# Designing a minibinder against a potassium channel tetramerisation-type BTB domain

The target is a potassium channel tetramerisation-type BTB domain-containing protein from Amniota.

Target sequence: GPVTLNVGGTVYATTLETLTRFPDSMLGAMFRGRPLPPPDPLGRFFIDRDGKAFRYVLNFLRFGRLDLP

Starting binder sequence: MDFDFLKELFEDVIDFFLGPKDKRYKGKSKSIKAALIKILVQLAIYIVKRNGEVSEDEIREIVEALFDLKDIDEEEKEKLEKKVIKEIKKYSQ

The predicted pose of the binder on its target:
């Protein structure tokens, strides 16, 4: 099912499949079935990073390309 | 989108792939190394589209500044730079 992230205040919806596309990456290891940090009251997983550029990271995980404007 | 934003983007991508505390390149899987090279190539192509070209010195600067990797020596850095240059030349031909 869908996974909701809060990356430095910006909310992203994705999937575990996308997040674990590279299982030995930091994101992949974080979500690869070990206990996750508790979500916030809205069910979102917090990542303490600037979220402004994170959309490009997700697009790379999804499609293998940076979709730069 | 300026060069400073692109540098921040690559830093964020590297941190999400390698982690902020462990920037060791040599121990990473082939898939992680290939993804990093692909990301570098895509940034360089984007710079070419905006500026008409990217110099080999600019590629070296990006590799050295954005890949502060603890287990990569100068020979491996040069291999990465050459790989990125080769891929950009394919795009520019």
């Amino acid at each position: 099912g869908p996974v909701t992230l809060n990356v430095g205040g910006t909310v992203y919806a994705t999937t575990l499949e996308t997040l674990t596309r590279f299982p030995d990456s930091m994101l992949g290891a974080m979500f690869r079935g070990r206990p996750l940090p508790p979500p916030d009251p809205l069910g979102r997983f917090f990542i303490d990073r600037d979220g402004k550029a994170f959309r490009y990271v997700l697009n790379f995980l999804r499609f293998g390309r940076l979709d730069l404007p | 989108m300026d060069f400073d934003f692109l540098k921040e983007l690559f830093e964020d991508v590297i941190d999400f792939f390698l982690g902020p505390k462990d920037k060791r390149y040599k121990g990473k899987s082939k898939s992680i190394k290939a993804a990093l090279i692909k990301i570098l190539v895509q940034l360089a192509i984007y710079i070419v589209k905006r500026n008409g070209e990217v110099s080999e010195d600019e590629i070296r600067e990006i590799v050295e500044a954005l890949f502060d990797l603890k287990d990569i020596d100068e020979e491996e850095k040069e291999k990465l730079e050459k790989k990125v240059i080769k891929e950009i030349k394919k795009y520019s031909q």

All structures and binding effects described here are predicted by computation, not measured.

1. Ile32Thr, in the binder's second helix, makes the modelled interaction stronger. Isoleucine lies against target Phe22, Asp24 and Ser25, whereas threonine concentrates on Asp24 and hydrogen-bonds to it. A hydroxyl probably suits this acidic loop residue better than plain hydrocarbon does. The variant becomes the current lead.

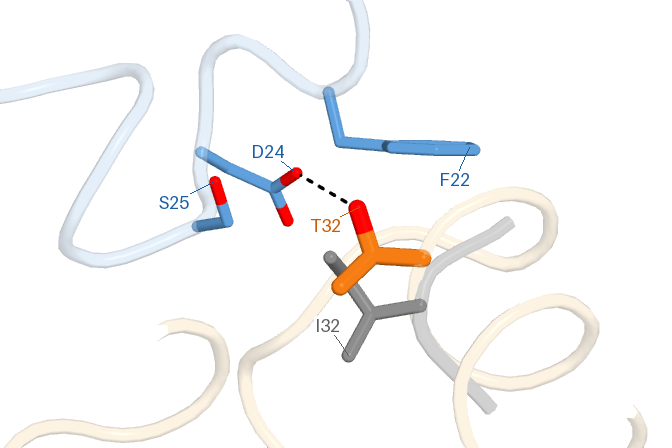
Ile32Thr beside target Phe22, Asp24 and Ser25, with the old side chain gray, the new one orange and target residues blue. The close-ups each come from a single predicted structure, whose polar contacts are dashed; only those that persist from model to model count as bonds in the text.

2. Glu11Gln with Ser31Ala leaves the prediction essentially level. In the first helix, Glu11 only grazes target Arg49, and glutamine finds no lasting partner. In the second, alanine meets target Phe22 just as serine does, so neither the charge nor the hydroxyl appears essential. The current lead stands.

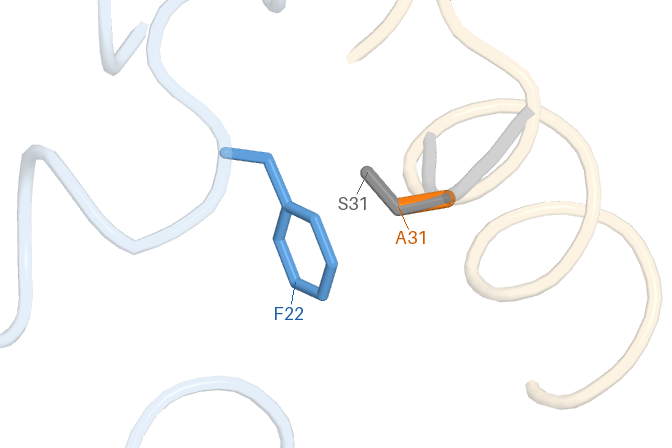
Ser31Ala beside target Phe22.

3. Leu9Phe brings no clear predicted gain or loss. This first-helix position rests against target Ala53 and Tyr56, and the ring also reaches Leu68. The patch seems to accept either hydrophobic side chain without rewarding the larger one. Leucine stays.

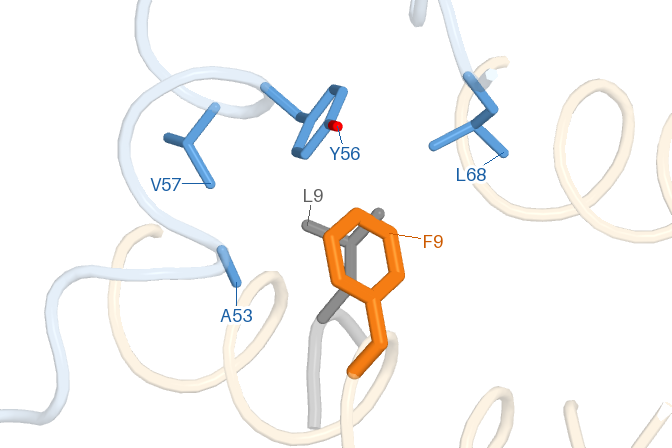
Leu9Phe with target Ala53, Tyr56, Val57 and Leu68.

4. Asp12Ser performs about as well as the current lead in silico. The first-helix aspartate forms a salt bridge with target Arg49, while serine merely brushes Ala53. The bridge seems dispensable here, perhaps because binder Asp15 also pairs with that arginine. The change is not adopted.

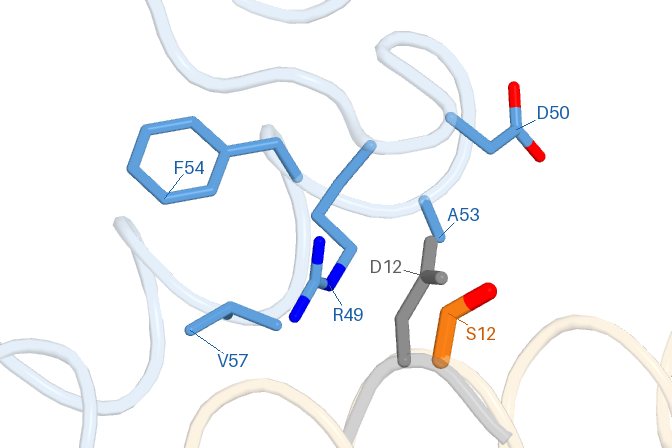
Asp12Ser with target Arg49, Asp50, Ala53, Phe54 and Val57.

5. Pro20Leu with Ser29Ala comes out behind in the prediction. Both lie in the loop between the binder's first two helices, where position 20 has no lasting target contact with either residue. Ser29 hydrogen-bonds to target Asp24, but alanine does not, and binder Thr32 loses its bond to Asp24 too. The broken network may be responsible, although removing proline could also reshape the loop. Both changes are dropped.

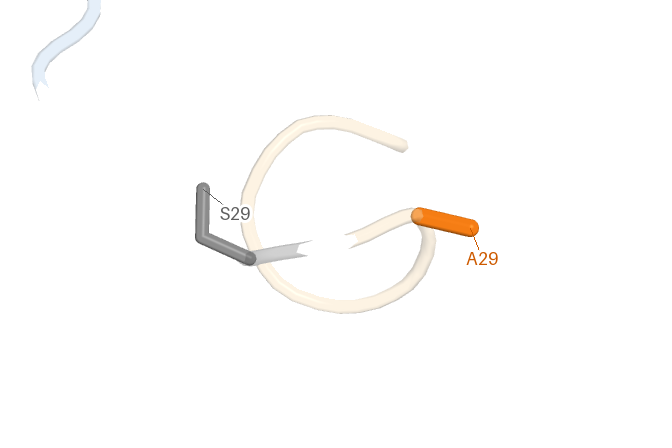
Ser29Ala, with the old binder overlaid on the new pose and no target residue near enough to draw.

6. Gly19Arg with Ile39Lys produces a large predicted loss. Beforehand, loop residue Gly19 grazes target Met26, and second-helix Ile39 nestles against target Phe60 and Leu66. Afterwards, the binder cannot be placed reliably, so its new contacts are unknown. A charge on that hydrophobic patch is a plausible cause, but so is the loss of a flexible glycine. The current lead is retained.

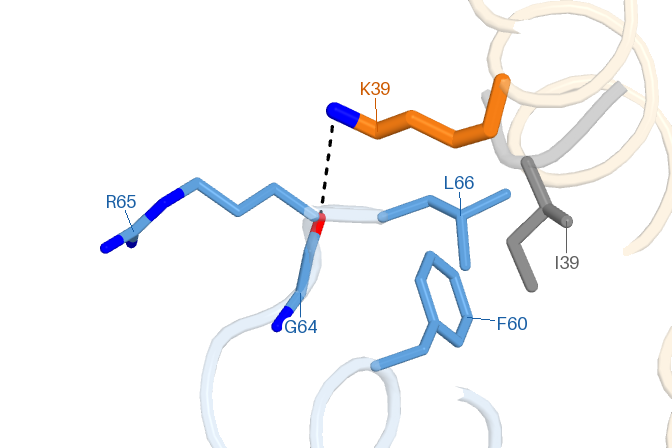
Ile39Lys with target Phe60, Gly64, Arg65 and Leu66.

7. With Ala35Tyr, the modelled interaction gets weaker. The second-helix alanine sits against target Phe22 and Phe60; tyrosine keeps both and extends to Gly64. Meanwhile, binder Phe16 loses its backbone hydrogen bond to target Leu27, suggesting that the bulky ring shifts the binder out of a close fit. Alanine stays.

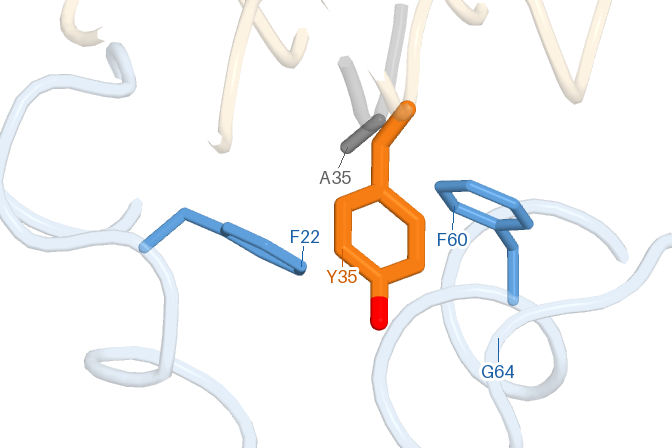
Ala35Tyr with target Phe22, Phe60 and Gly64.

8. Glu8Lys with Lys28Glu underperforms in silico. First-helix Glu8 lightly contacts target Lys52, and the replacement lysine has no stable partner. In the loop, Lys28 hydrogen-bonds to the backbone of target Asp24, which glutamate only skims. Binder Asp12 also ends up near target Asp50. Repulsion between like charges may contribute, but the two changes cannot be judged separately, and neither is kept.

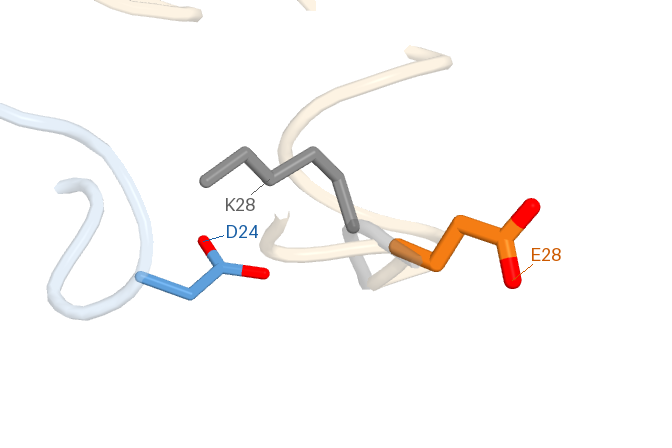
Lys28Glu beside target Asp24.

9. Asp15Trp yields a predicted gain. The first-helix aspartate makes a salt bridge with target Arg49. Tryptophan gives up that bridge but still lies against the arginine, and it adds target Met26 and Ile47. Covering this nonpolar surface with a broad ring is apparently worth more than the ion pair. This variant is now the current lead.

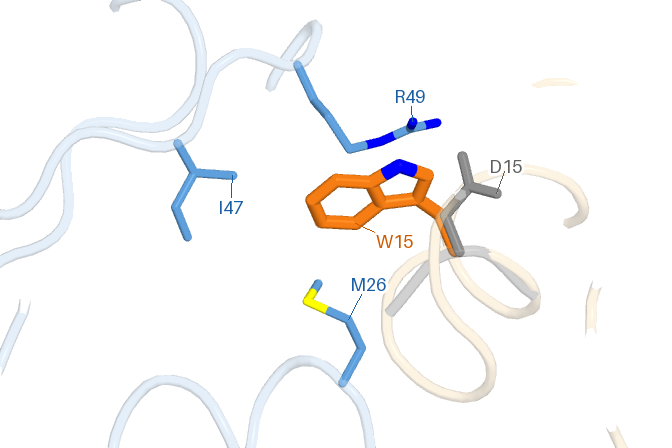
Asp15Trp with target Met26, Ile47 and Arg49.

10. Ile37Leu makes no appreciable difference to the prediction. Neither side chain at this second-helix position holds a contact with the target, so an exchange of similar hydrophobic residues has little to act on. Isoleucine remains.

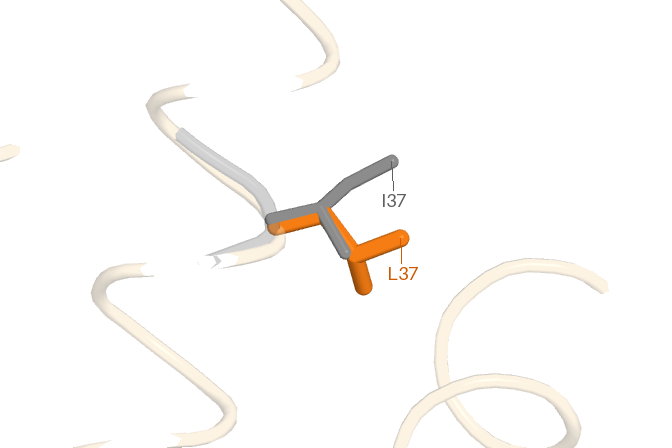
Ile37Leu, with no target residue near enough to draw.

11. Phe16Ala comes out even with the current lead in the prediction. Removing this first-helix ring sacrifices contacts with target Ile47, Arg49, Phe54 and Val57, yet the backbone hydrogen bonds to target Met26 and Leu27 survive. Neighbours may compensate, as binder Asp12 reaches target Phe54 and binder Trp15 reaches Leu27. The current lead keeps phenylalanine.

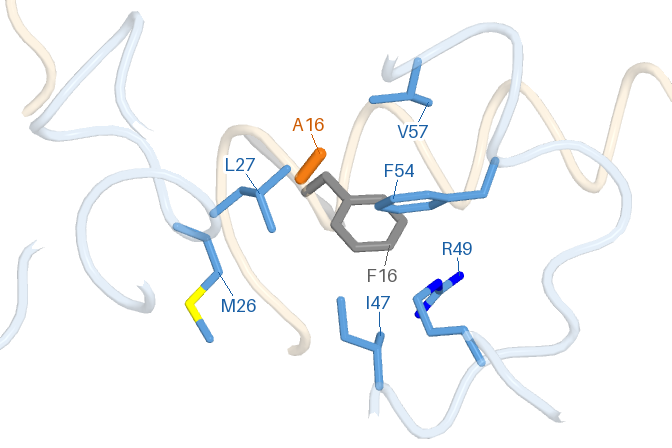
Phe16Ala with target Met26, Leu27, Ile47, Arg49, Phe54 and Val57.

12. Phe16Asn is likewise neutral in silico. Asparagine loses the same ring contacts but still hydrogen-bonds to the backbone of target Met26 and Leu27, while binder Trp15 spreads onto target Leu27 and Phe54. With aromatic, small and polar residues all tolerated, position 16 seems to contribute mainly through its backbone. The change is set aside.

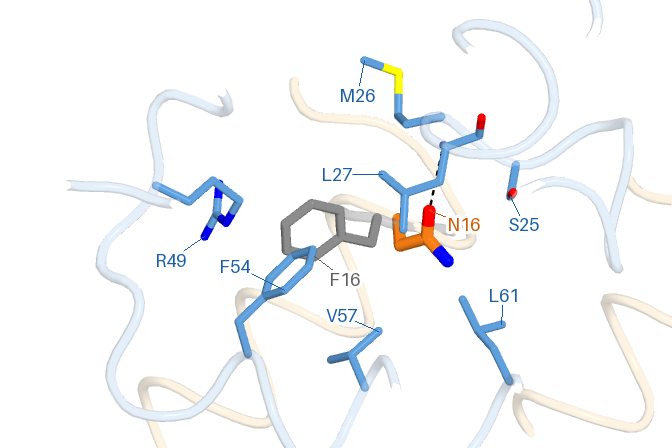
Phe16Asn among target residues including Met26, Leu27, Arg49 and Phe54.

13. Met1Leu with Lys28Leu outperforms the current lead in silico. At the binder's N-terminus, leucine retains methionine's contacts with target Leu68 and Pro69 but not Tyr56. Leu28 loses lysine's hydrogen bond to the backbone of target Asp24, which binder Lys23 now supplies. These mixed shifts do not clearly explain the result or single out either change. Both are carried forward.

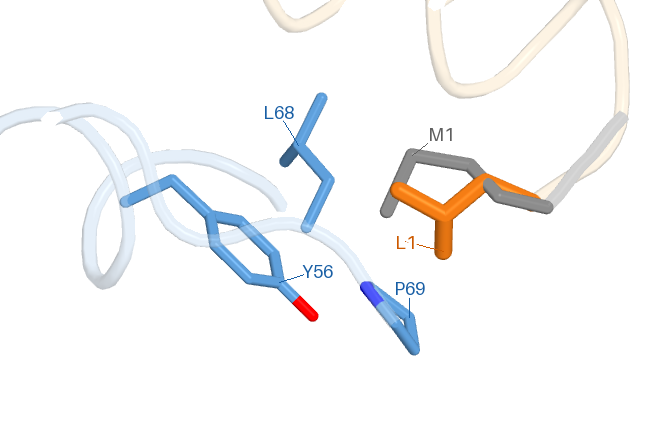
Met1Leu with target Tyr56, Leu68 and Pro69.

14. Val13Ile with Phe16Ala strengthens the modelled interaction. In the first helix, isoleucine only brushes target Val57, as valine does. Ala16 sheds the ring's contacts but preserves the backbone bonds to target Met26 and Leu27, and binder Trp15 gains target Phe54. Phe16Ala alone is neutral in an earlier background, so the benefit may come from isoleucine or from the combination. The pair joins the current lead.

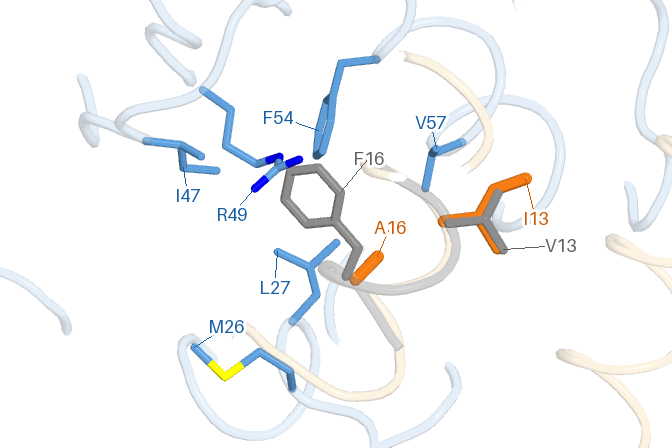
Phe16Ala and Val13Ile with target Met26, Leu27, Ile47, Arg49, Phe54 and Val57.

15. Leu28Met with Val41Thr comes out ahead in the prediction. Like leucine, methionine just skims target Asp24, and second-helix position 41 has no lasting target contact before or after. Nearby, binder Arg24 takes over from Lys23 in bonding to the backbone of target Asp24 and also meets target Met26, while binder Phe17 regains target Phe22. Any benefit therefore looks indirect, and neither change can take sole credit. Both pass into the current lead.

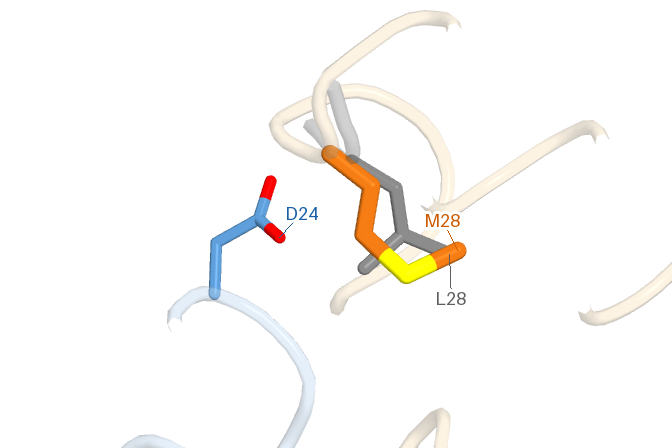
Leu28Met beside target Asp24.

16. Leu9Lys with Leu18Trp makes the modelled interaction much weaker. Both sit in the first helix. Leu9 lies against target Ala53, Leu66 and Leu68, all of which lysine loses, and binder Leu1 and Phe5 lose contacts too. Position 18 only grazes target Met26 with either residue. A charge on the hydrophobic patch is the likelier cause, though tryptophan may contribute. Both changes are discarded.

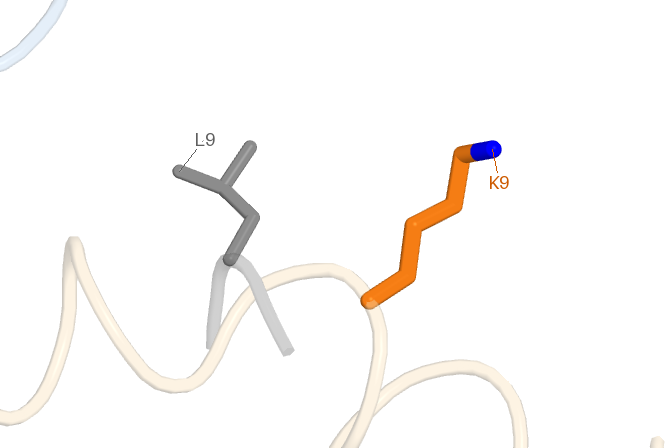
Leu9Lys, with the old binder overlaid on the new pose and no target residue near enough to draw.

17. Phe17Thr falls far behind in the prediction. The first-helix phenylalanine contacts target Phe22 and forms a backbone hydrogen bond with target Met26. Threonine touches Phe22 and Phe60 but lacks that bond, and binder Ala16 loses its bond to Met26 as well. The large ring may help seat this stretch of backbone, which a small, branched residue could do poorly. Phenylalanine stays.

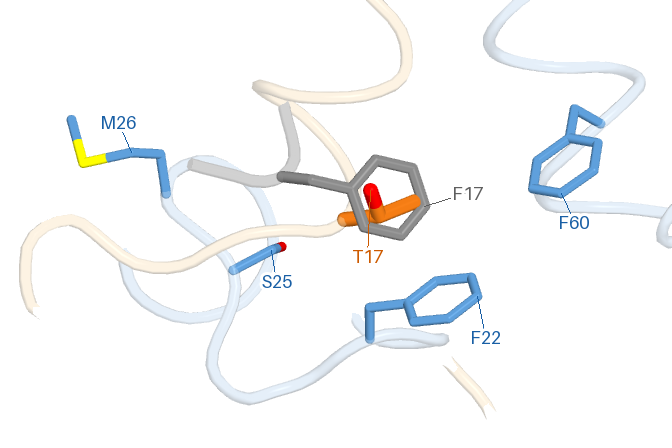
Phe17Thr with target Phe22, Ser25, Met26 and Phe60.

The best design overall is variant 15, which far outperforms the starting binder in silico and has a confidently predicted interface. It differs from the start by Met1Leu, Val13Ile, Asp15Trp, Phe16Ala, Lys28Met, Ile32Thr and Val41Thr.

Final binder sequence: LDFDFLKELFEDIIWAFLGPKDKRYKGMSKSTKAALIKILTQLAIYIVKRNGEVSEDEIREIVEALFDLKDIDEEEKEKLEKKVIKEIKKYSQ

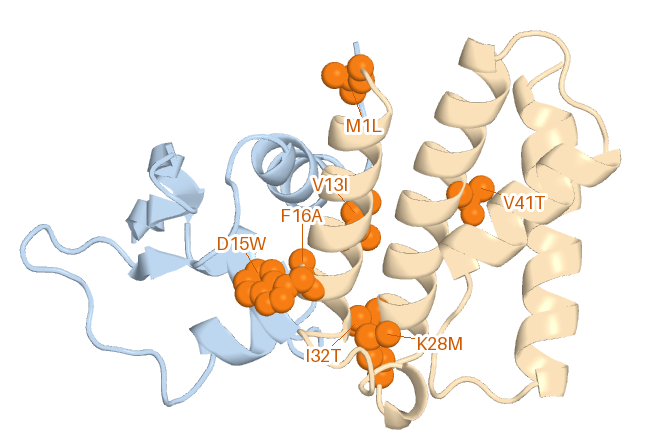
The final complex, with the target pale blue, the binder pale orange and side chains that differ from the start as orange spheres.

For this target, the predictions favor hydrophobic helical faces flanked by hydrogen bonds. The best-supported binder choices are tryptophan at 15, covering target Met26, Leu27, Met30, Ile47, Arg49 and Phe54; phenylalanine at 17 and a small residue at 35, both against target Phe22; and threonine at 32, bonding to target Asp24. Binder position 16 supplies backbone bonds to target Met26 and Leu27 and needs no ring.

Paired changes further suggest keeping binder Ser29 as a partner for target Asp24, a hydrophobic residue at 9 against target Ala53, Leu66 and Leu68, and another at 39 against target Phe60 and Leu66. Binder Phe5, Lys38, Gln42, Leu43 and Tyr46 extend the modelled interface but are untested. The predictions argue against bulk at 35, a small polar residue at 17 and, less certainly, lysine at 9 or 39 and charge reversals at 8 and 28. They favor covering the nonpolar surface beside target Arg49 over adding a second salt bridge to it.